# Editing an antibody Fv against coenzyme PQQ synthesis D

The target was coenzyme PQQ synthesis D from Thermodesulfobacteriota: MQQPQSKADALCAVPVPMPGIRATVSDQGLVRISHPATLKPWLARLLPASVALPLRTLELDAMGTFVWNNIDGTATVDDLAHQVAEHYSCLPAEAQQAVAMFIRQLGQRGILGLR

The starting Fv, with its heavy chain (HC) and light chain (LC) each numbered sequentially, was: VH: DVQLQESGPSLVKPSQTLSLTCSVTGDSINKGRWSWIRKFPGNRLEYMGYVLGNGDPYYNPSLKSRISITRDTSKNQYYLDLNSVTTEDTATYYCANLRRGYWGQGTLVTVSA VL: DIVLTQSPATLSVTPGNSVSLSCRASQSVEHRLHWYQQKSHESPRLLIKAASTLESGIPSRFSGSGSGTDFTLSINSVETEDFGMYFCQQSGSLPYTFGGGTKLEIK

All structures and changes in binding were predicted by computation, and none was confirmed by measurement.

Step 1. With HC leucine 52 to tyrosine engineered in, the binder was predicted to be a far looser partner. The leucine, in CDR-H2, had rested against target Phe66 and Asn69, while the variant could not be placed reliably on the target. The larger ring may have been hard to accommodate in this particular background. The starting design remained the incumbent.

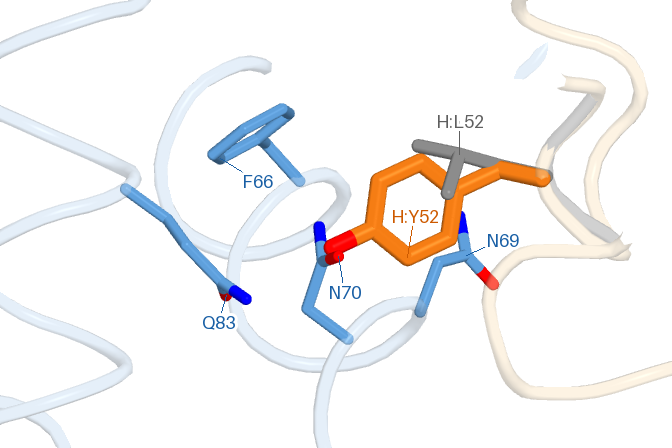
HC leucine 52 to tyrosine, overlaid on the earlier pose, with the old side chain gray, the new one orange and target Phe66, Asn69, Asn70 and Gln83 blue. Only one of the repeated predictions is pictured each time, with dashes for its possible hydrogen bonds; the text counts only contacts that most of the models share.

Step 2. Swapping in HC asparagine 30 to histidine, HC lysine 31 to histidine and LC serine 93 to threonine left a much weaker predicted binder. HC Lys31 had leaned on target Trp68, whereas HC Asn30 and LC Ser93 had only grazed target Asn69 and Glu86, respectively. No dependable complex emerged, so the blame could not be divided, and all three edits were dropped.

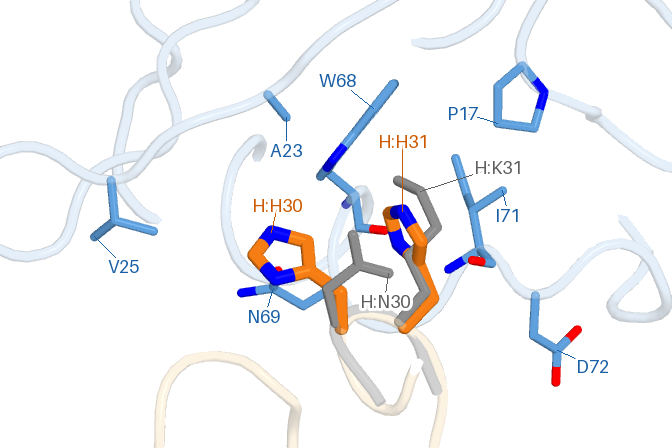
HC asparagine 30 and lysine 31, each to histidine, near target Trp68, Asn69, Ile71 and Asp72.

Step 3. Introducing LC serine 93 to arginine brought an improvement in predicted binding. This CDR-L3 position only brushed target Glu86, both before and after, so the contacts did not explain the gain. A longer-range attraction between the new positive charge and the glutamate was one possibility. The variant became the incumbent.

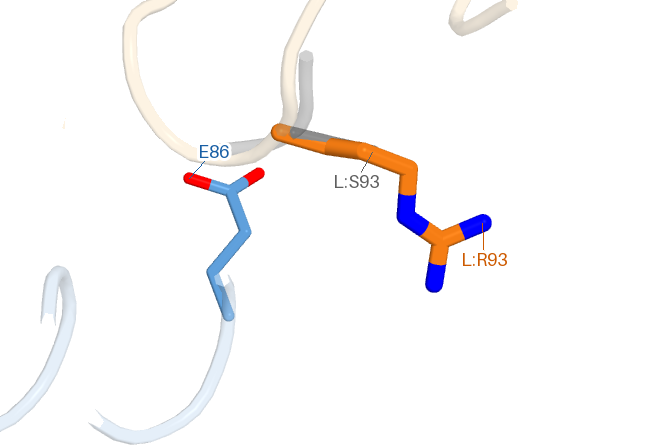
LC serine 93 to arginine beside target Glu86.

Step 4. HC glycine 32 to glutamine gave the target a far looser partner in the prediction. The glycine, in CDR-H1, had formed a backbone-to-backbone hydrogen bond with target Asn69, and the rejected variant had no trustworthy binding position. Having no side chain, glycine probably allowed a close approach or a loop shape that glutamine could not.

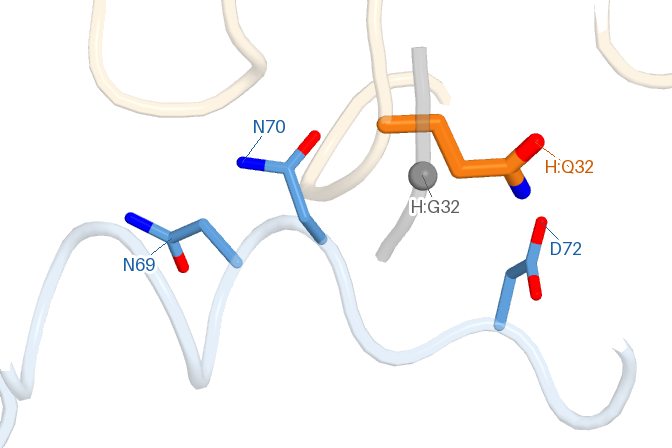
HC glycine 32 to glutamine near target Asn69, Asn70 and Asp72.

Step 5. Changing HC arginine 99 to isoleucine left the Fv a much weaker binder, as modelled. From CDR-H3, the arginine had lain against target Thr74, Ala75 and Asp79 and formed a salt bridge with that aspartate. Isoleucine offered neither the charge nor the reach, which may be why no convincing complex formed. The arginine stayed.

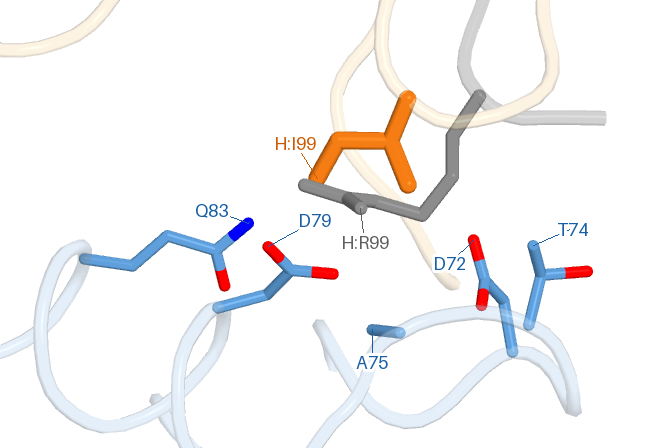
HC arginine 99 to isoleucine near target Thr74, Ala75 and Asp79.

Step 6. LC leucine 94 to tyrosine produced a steep decline in predicted binding. The leucine had nestled against target Glu86 and hydrogen-bonded to it through its own backbone. The variant's placement was uncertain, but a bulky ring could have pushed this stretch of CDR-L3 out of position. The incumbent stood.

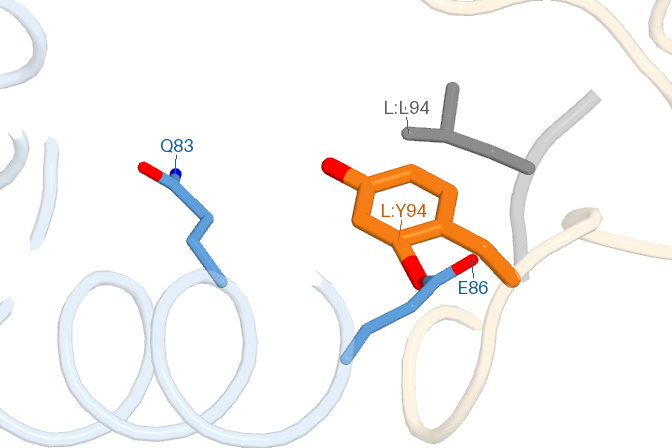
LC leucine 94 to tyrosine beside target Gln83 and Glu86.

Step 7. With HC glycine 32 to valine, HC arginine 33 to tryptophan and LC leucine 94 to phenylalanine built in, the target was expected to find the Fv a far looser partner. HC Arg33 had hydrogen-bonded to target Asn70 and touched Gln83, and the other two residues had made backbone hydrogen bonds to target Asn69 and Glu86. Hydrophobic bulk at any of these polar contacts might have done the damage. The variant yielded no reliable complex and was discarded.

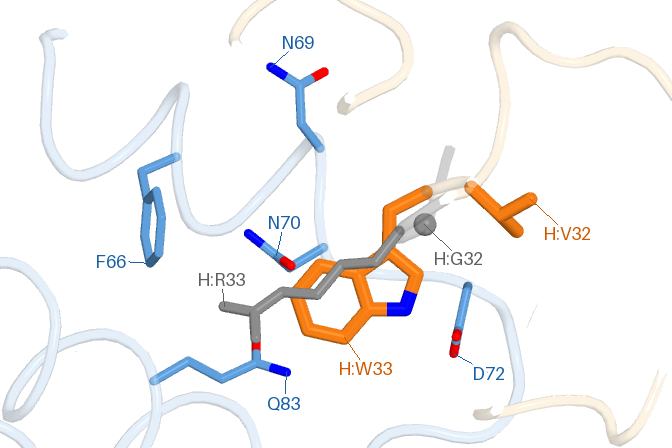
HC glycine 32 to valine and arginine 33 to tryptophan, overlaid on the earlier pose near target Asn69, Asn70 and Gln83.

Step 8. Swapping in HC asparagine 30 to aspartate and HC aspartate 56 to glutamate made a stronger predicted binder. HC position 30 still only skimmed target Asn69. HC Asp56 had lacked a steady partner, but Glu56 hydrogen-bonded to target His87, plausibly thanks to its extra methylene group. Neither edit was tested alone, and both passed into the new incumbent.

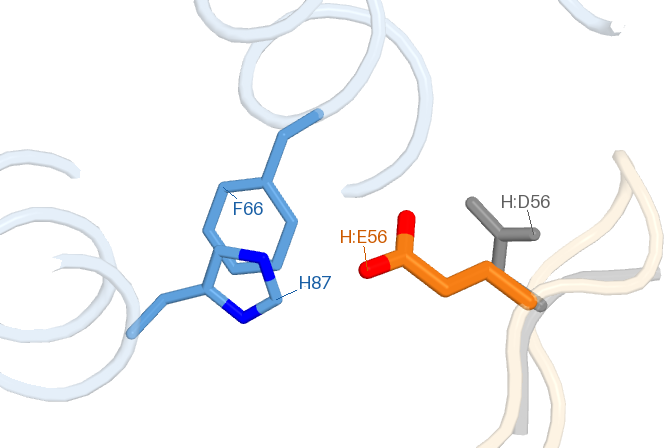
HC aspartate 56 to glutamate near target Phe66 and His87.

Step 9. Introducing HC leucine 52 to threonine with LC serine 91 to tyrosine led to a large decline in computed binding. HC Thr52 lost the leucine's contact with target Phe66 and scarcely reached Asn69, while LC position 91 stayed marginal to target His82. HC Lys31 picked up target Ile71, but hydrogen bonds from HC Asn54 to the target Gly29 backbone and from HC Glu56 to target His87 disappeared. Threonine may have been too small, though its effect was not isolated. Neither edit was kept.

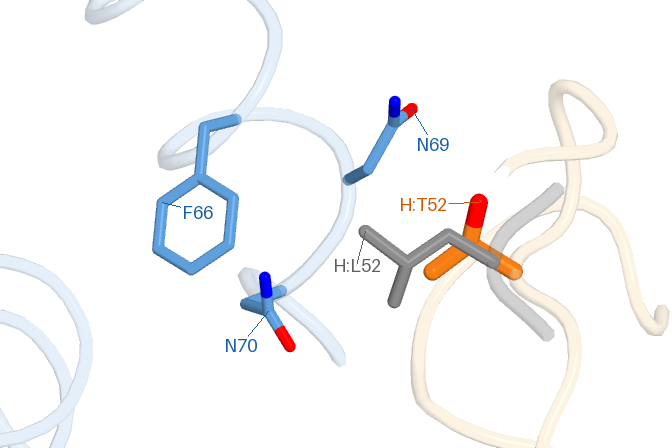
HC leucine 52 to threonine near target Phe66, Asn69 and Asn70.

Step 10. HC arginine 99 to lysine made the binder a far looser partner in the model. The arginine had engaged target Thr74, Ala75 and Asp79, whereas the lysine variant found no secure position and was rejected. Positive charge alone was apparently insufficient, which suggested a need for arginine's flat guanidinium group and its several hydrogen-bond donors.

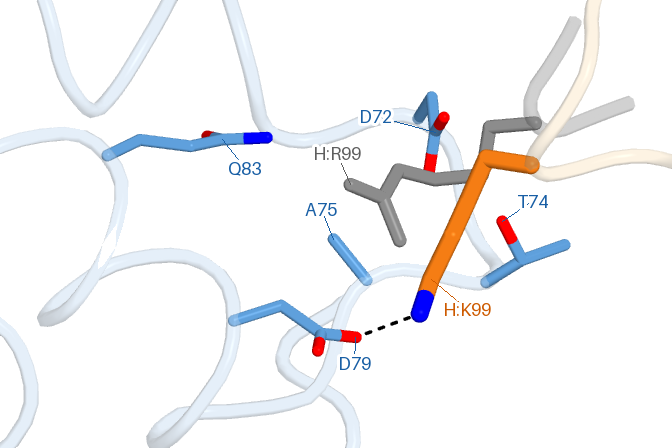
HC arginine 99 to lysine near target Asp72, Thr74, Ala75, Asp79 and Gln83.

Step 11. Swapping in HC arginine 33 to alanine and HC arginine 99 to asparagine was predicted to leave a much weaker binder. The edits removed the side chains that had hydrogen-bonded to target Asn70 and paired with target Asp79. The short, neutral replacements probably could not span those gaps, although there was no credible complex to inspect. Both arginines were retained.

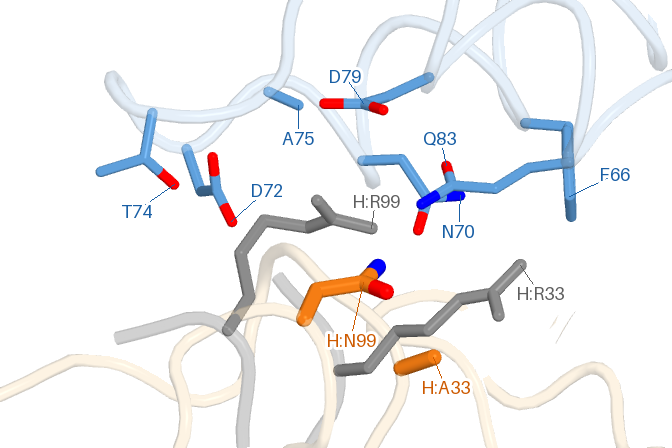
HC arginine 33 to alanine and arginine 99 to asparagine near target Asn70, Asp79 and Gln83.

Step 12. HC arginine 33 to threonine together with HC arginine 99 to tyrosine gave a sharp decline in expected binding. The same links to target Asn70 and Asp79 were at stake, and again the binder's position was unresolved. Hydroxyl groups and aromatic bulk seemed no substitute for the pair of arginines, and the incumbent held.

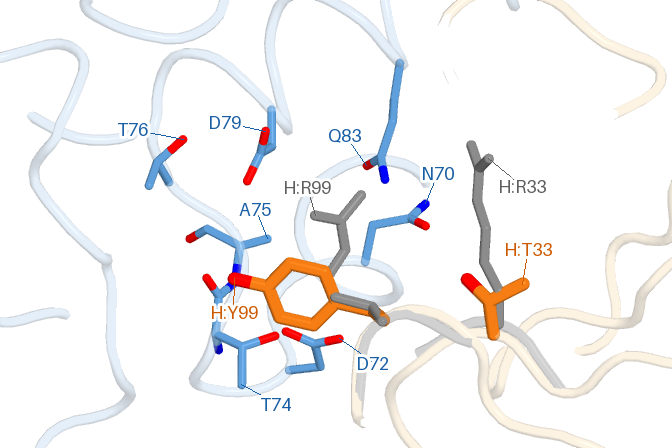
HC arginine 33 to threonine and arginine 99 to tyrosine, overlaid on the earlier pose near target Asn70, Asp79 and Gln83.

Step 13. With HC lysine 31 to isoleucine, HC leucine 52 to tyrosine and LC glutamate 55 to valine engineered in, the binder was predicted to be a tighter partner and became the incumbent. HC position 31 traded target Trp68 for Asp72 while keeping Asn69. HC Tyr52 stayed against target Phe66 and shifted from Asn69 to Asn70, adding a hydrogen bond there. LC position 55, in CDR-L2, had no steady contact in either form. Nearby, HC Arg33 exchanged its bond to target Asn70 for a salt bridge with Glu86, and HC Arg99 gained a salt bridge with target Asp72 and a hydrogen bond to Gln83. HC Asn54 let go of target Val25 and Gly29. The same tyrosine had fared badly in step 1, so its fit apparently depended on the accompanying or previously adopted edits.

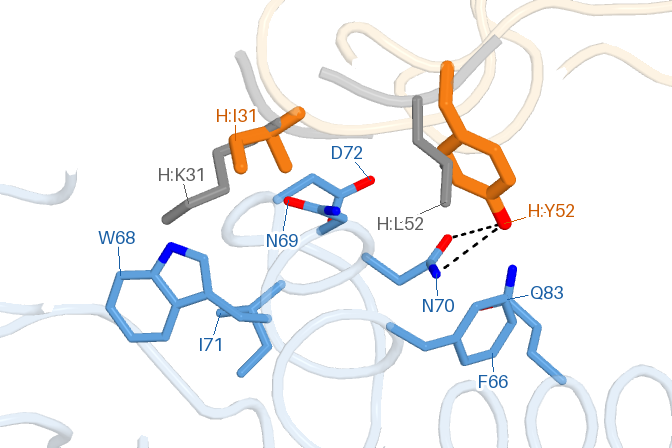
HC lysine 31 to isoleucine and leucine 52 to tyrosine near target Phe66, Trp68, Asn69, Asn70 and Asp72.

Step 14. Swapping in HC asparagine 54 to serine and LC histidine 31 to tyrosine left a roughly equal predicted binder. HC Asn54 had by then only grazed target Asn69, and LC His31 had hydrogen-bonded to target Asp78. Neither replacement held a steady contact, suggesting that those interactions contributed little. The incumbent was unchanged.

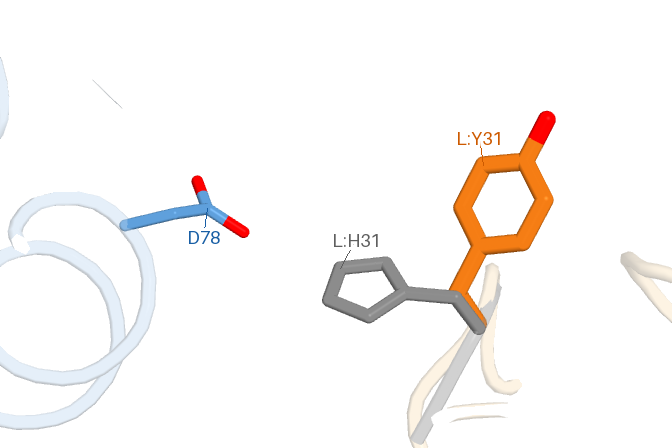
LC histidine 31 to tyrosine beside target Asp78.

Step 15. Introducing HC isoleucine 31 to glutamine, LC arginine 32 to tyrosine and LC arginine 93 to serine caused a large decline in modelled binding. HC Gln31 kept contact with target Asp72 and hydrogen-bonded to the backbone of target Trp68 and Ile71. LC Tyr32 still met target His82 but replaced the salt bridge to Asp78 with a hydrogen bond and packing, while LC position 93 remained peripheral to target Glu86. HC Arg99, HC Arg100 and LC Ser91 even gained contacts. Losing two positive charges near acidic residues may have outweighed these additions, and the edits were dropped.

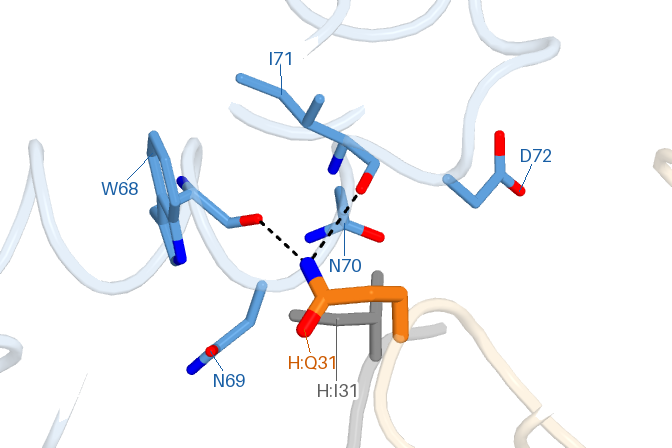
HC isoleucine 31 to glutamine near target Trp68, Asn69, Ile71 and Asp72.

Step 16. With LC arginine 32 to glutamate, the target was predicted to find the binder a far looser partner. This CDR-L1 arginine had paired with target Asp78 and rested on His82. The variant could not be positioned with confidence, plausibly because the edit set one negative charge against another, and it was rejected.

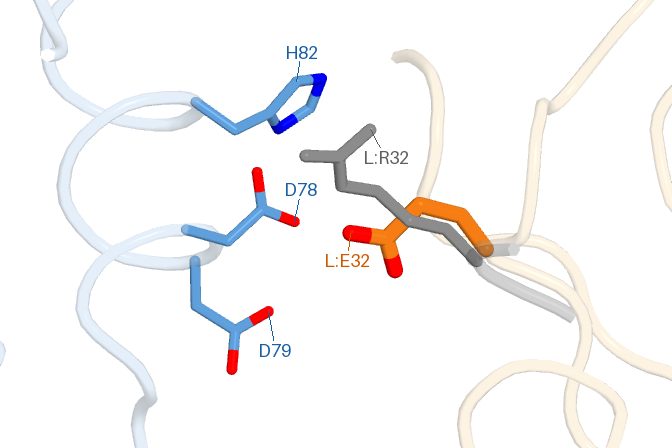
LC arginine 32 to glutamate, overlaid on the earlier pose near target Asp78, Asp79 and His82.

The best design was the incumbent from step 13, which had a confidently modelled interface and was predicted to bind far better than the start. It carried HC Asp30, Ile31, Tyr52 and Glu56, along with LC Val55 and Arg93.

Its sequence was: VH: DVQLQESGPSLVKPSQTLSLTCSVTGDSIDIGRWSWIRKFPGNRLEYMGYVYGNGEPYYNPSLKSRISITRDTSKNQYYLDLNSVTTEDTATYYCANLRRGYWGQGTLVTVSA VL: DIVLTQSPATLSVTPGNSVSLSCRASQSVEHRLHWYQQKSHESPRLLIKAASTLVSGIPSRFSGSGSGTDFTLSINSVETEDFGMYFCQQSGRLPYTFGGGTKLEIK

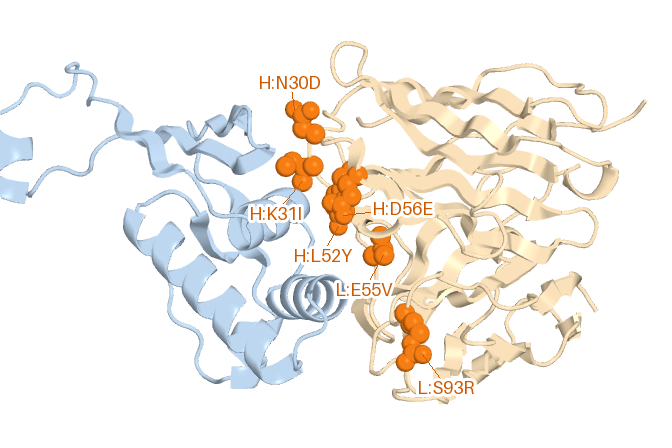
The final complex, with the target pale blue, the binder pale orange and the side chains that differ from the start as orange spheres.

Overall, the predictions favored arginines facing the target's acidic residues: HC Arg99 at Asp72, HC Arg33 at Glu86 and LC Arg32 at Asp78. The evidence was strongest at HC position 99, where even lysine fell far short, and less direct at HC position 33, which was never edited alone. Another arginine at LC position 93 helped despite minimal contact.

Around those charges, the predictions favored glycine at HC position 32 for the backbone bond to target Asn69, and leucine at LC position 94 against target Glu86. HC position 52 seemed to need a side chain large enough to cover target Phe66, with tyrosine succeeding only in combination. HC Ile31 and Glu56 were likewise favored only as parts of grouped edits, while HC Asn54 and LC His31 looked replaceable. The computed outcomes argued against replacing the interface arginines, facing target Asp78 with a negative charge, adding bulk at HC position 32 or putting an aromatic ring at LC position 94.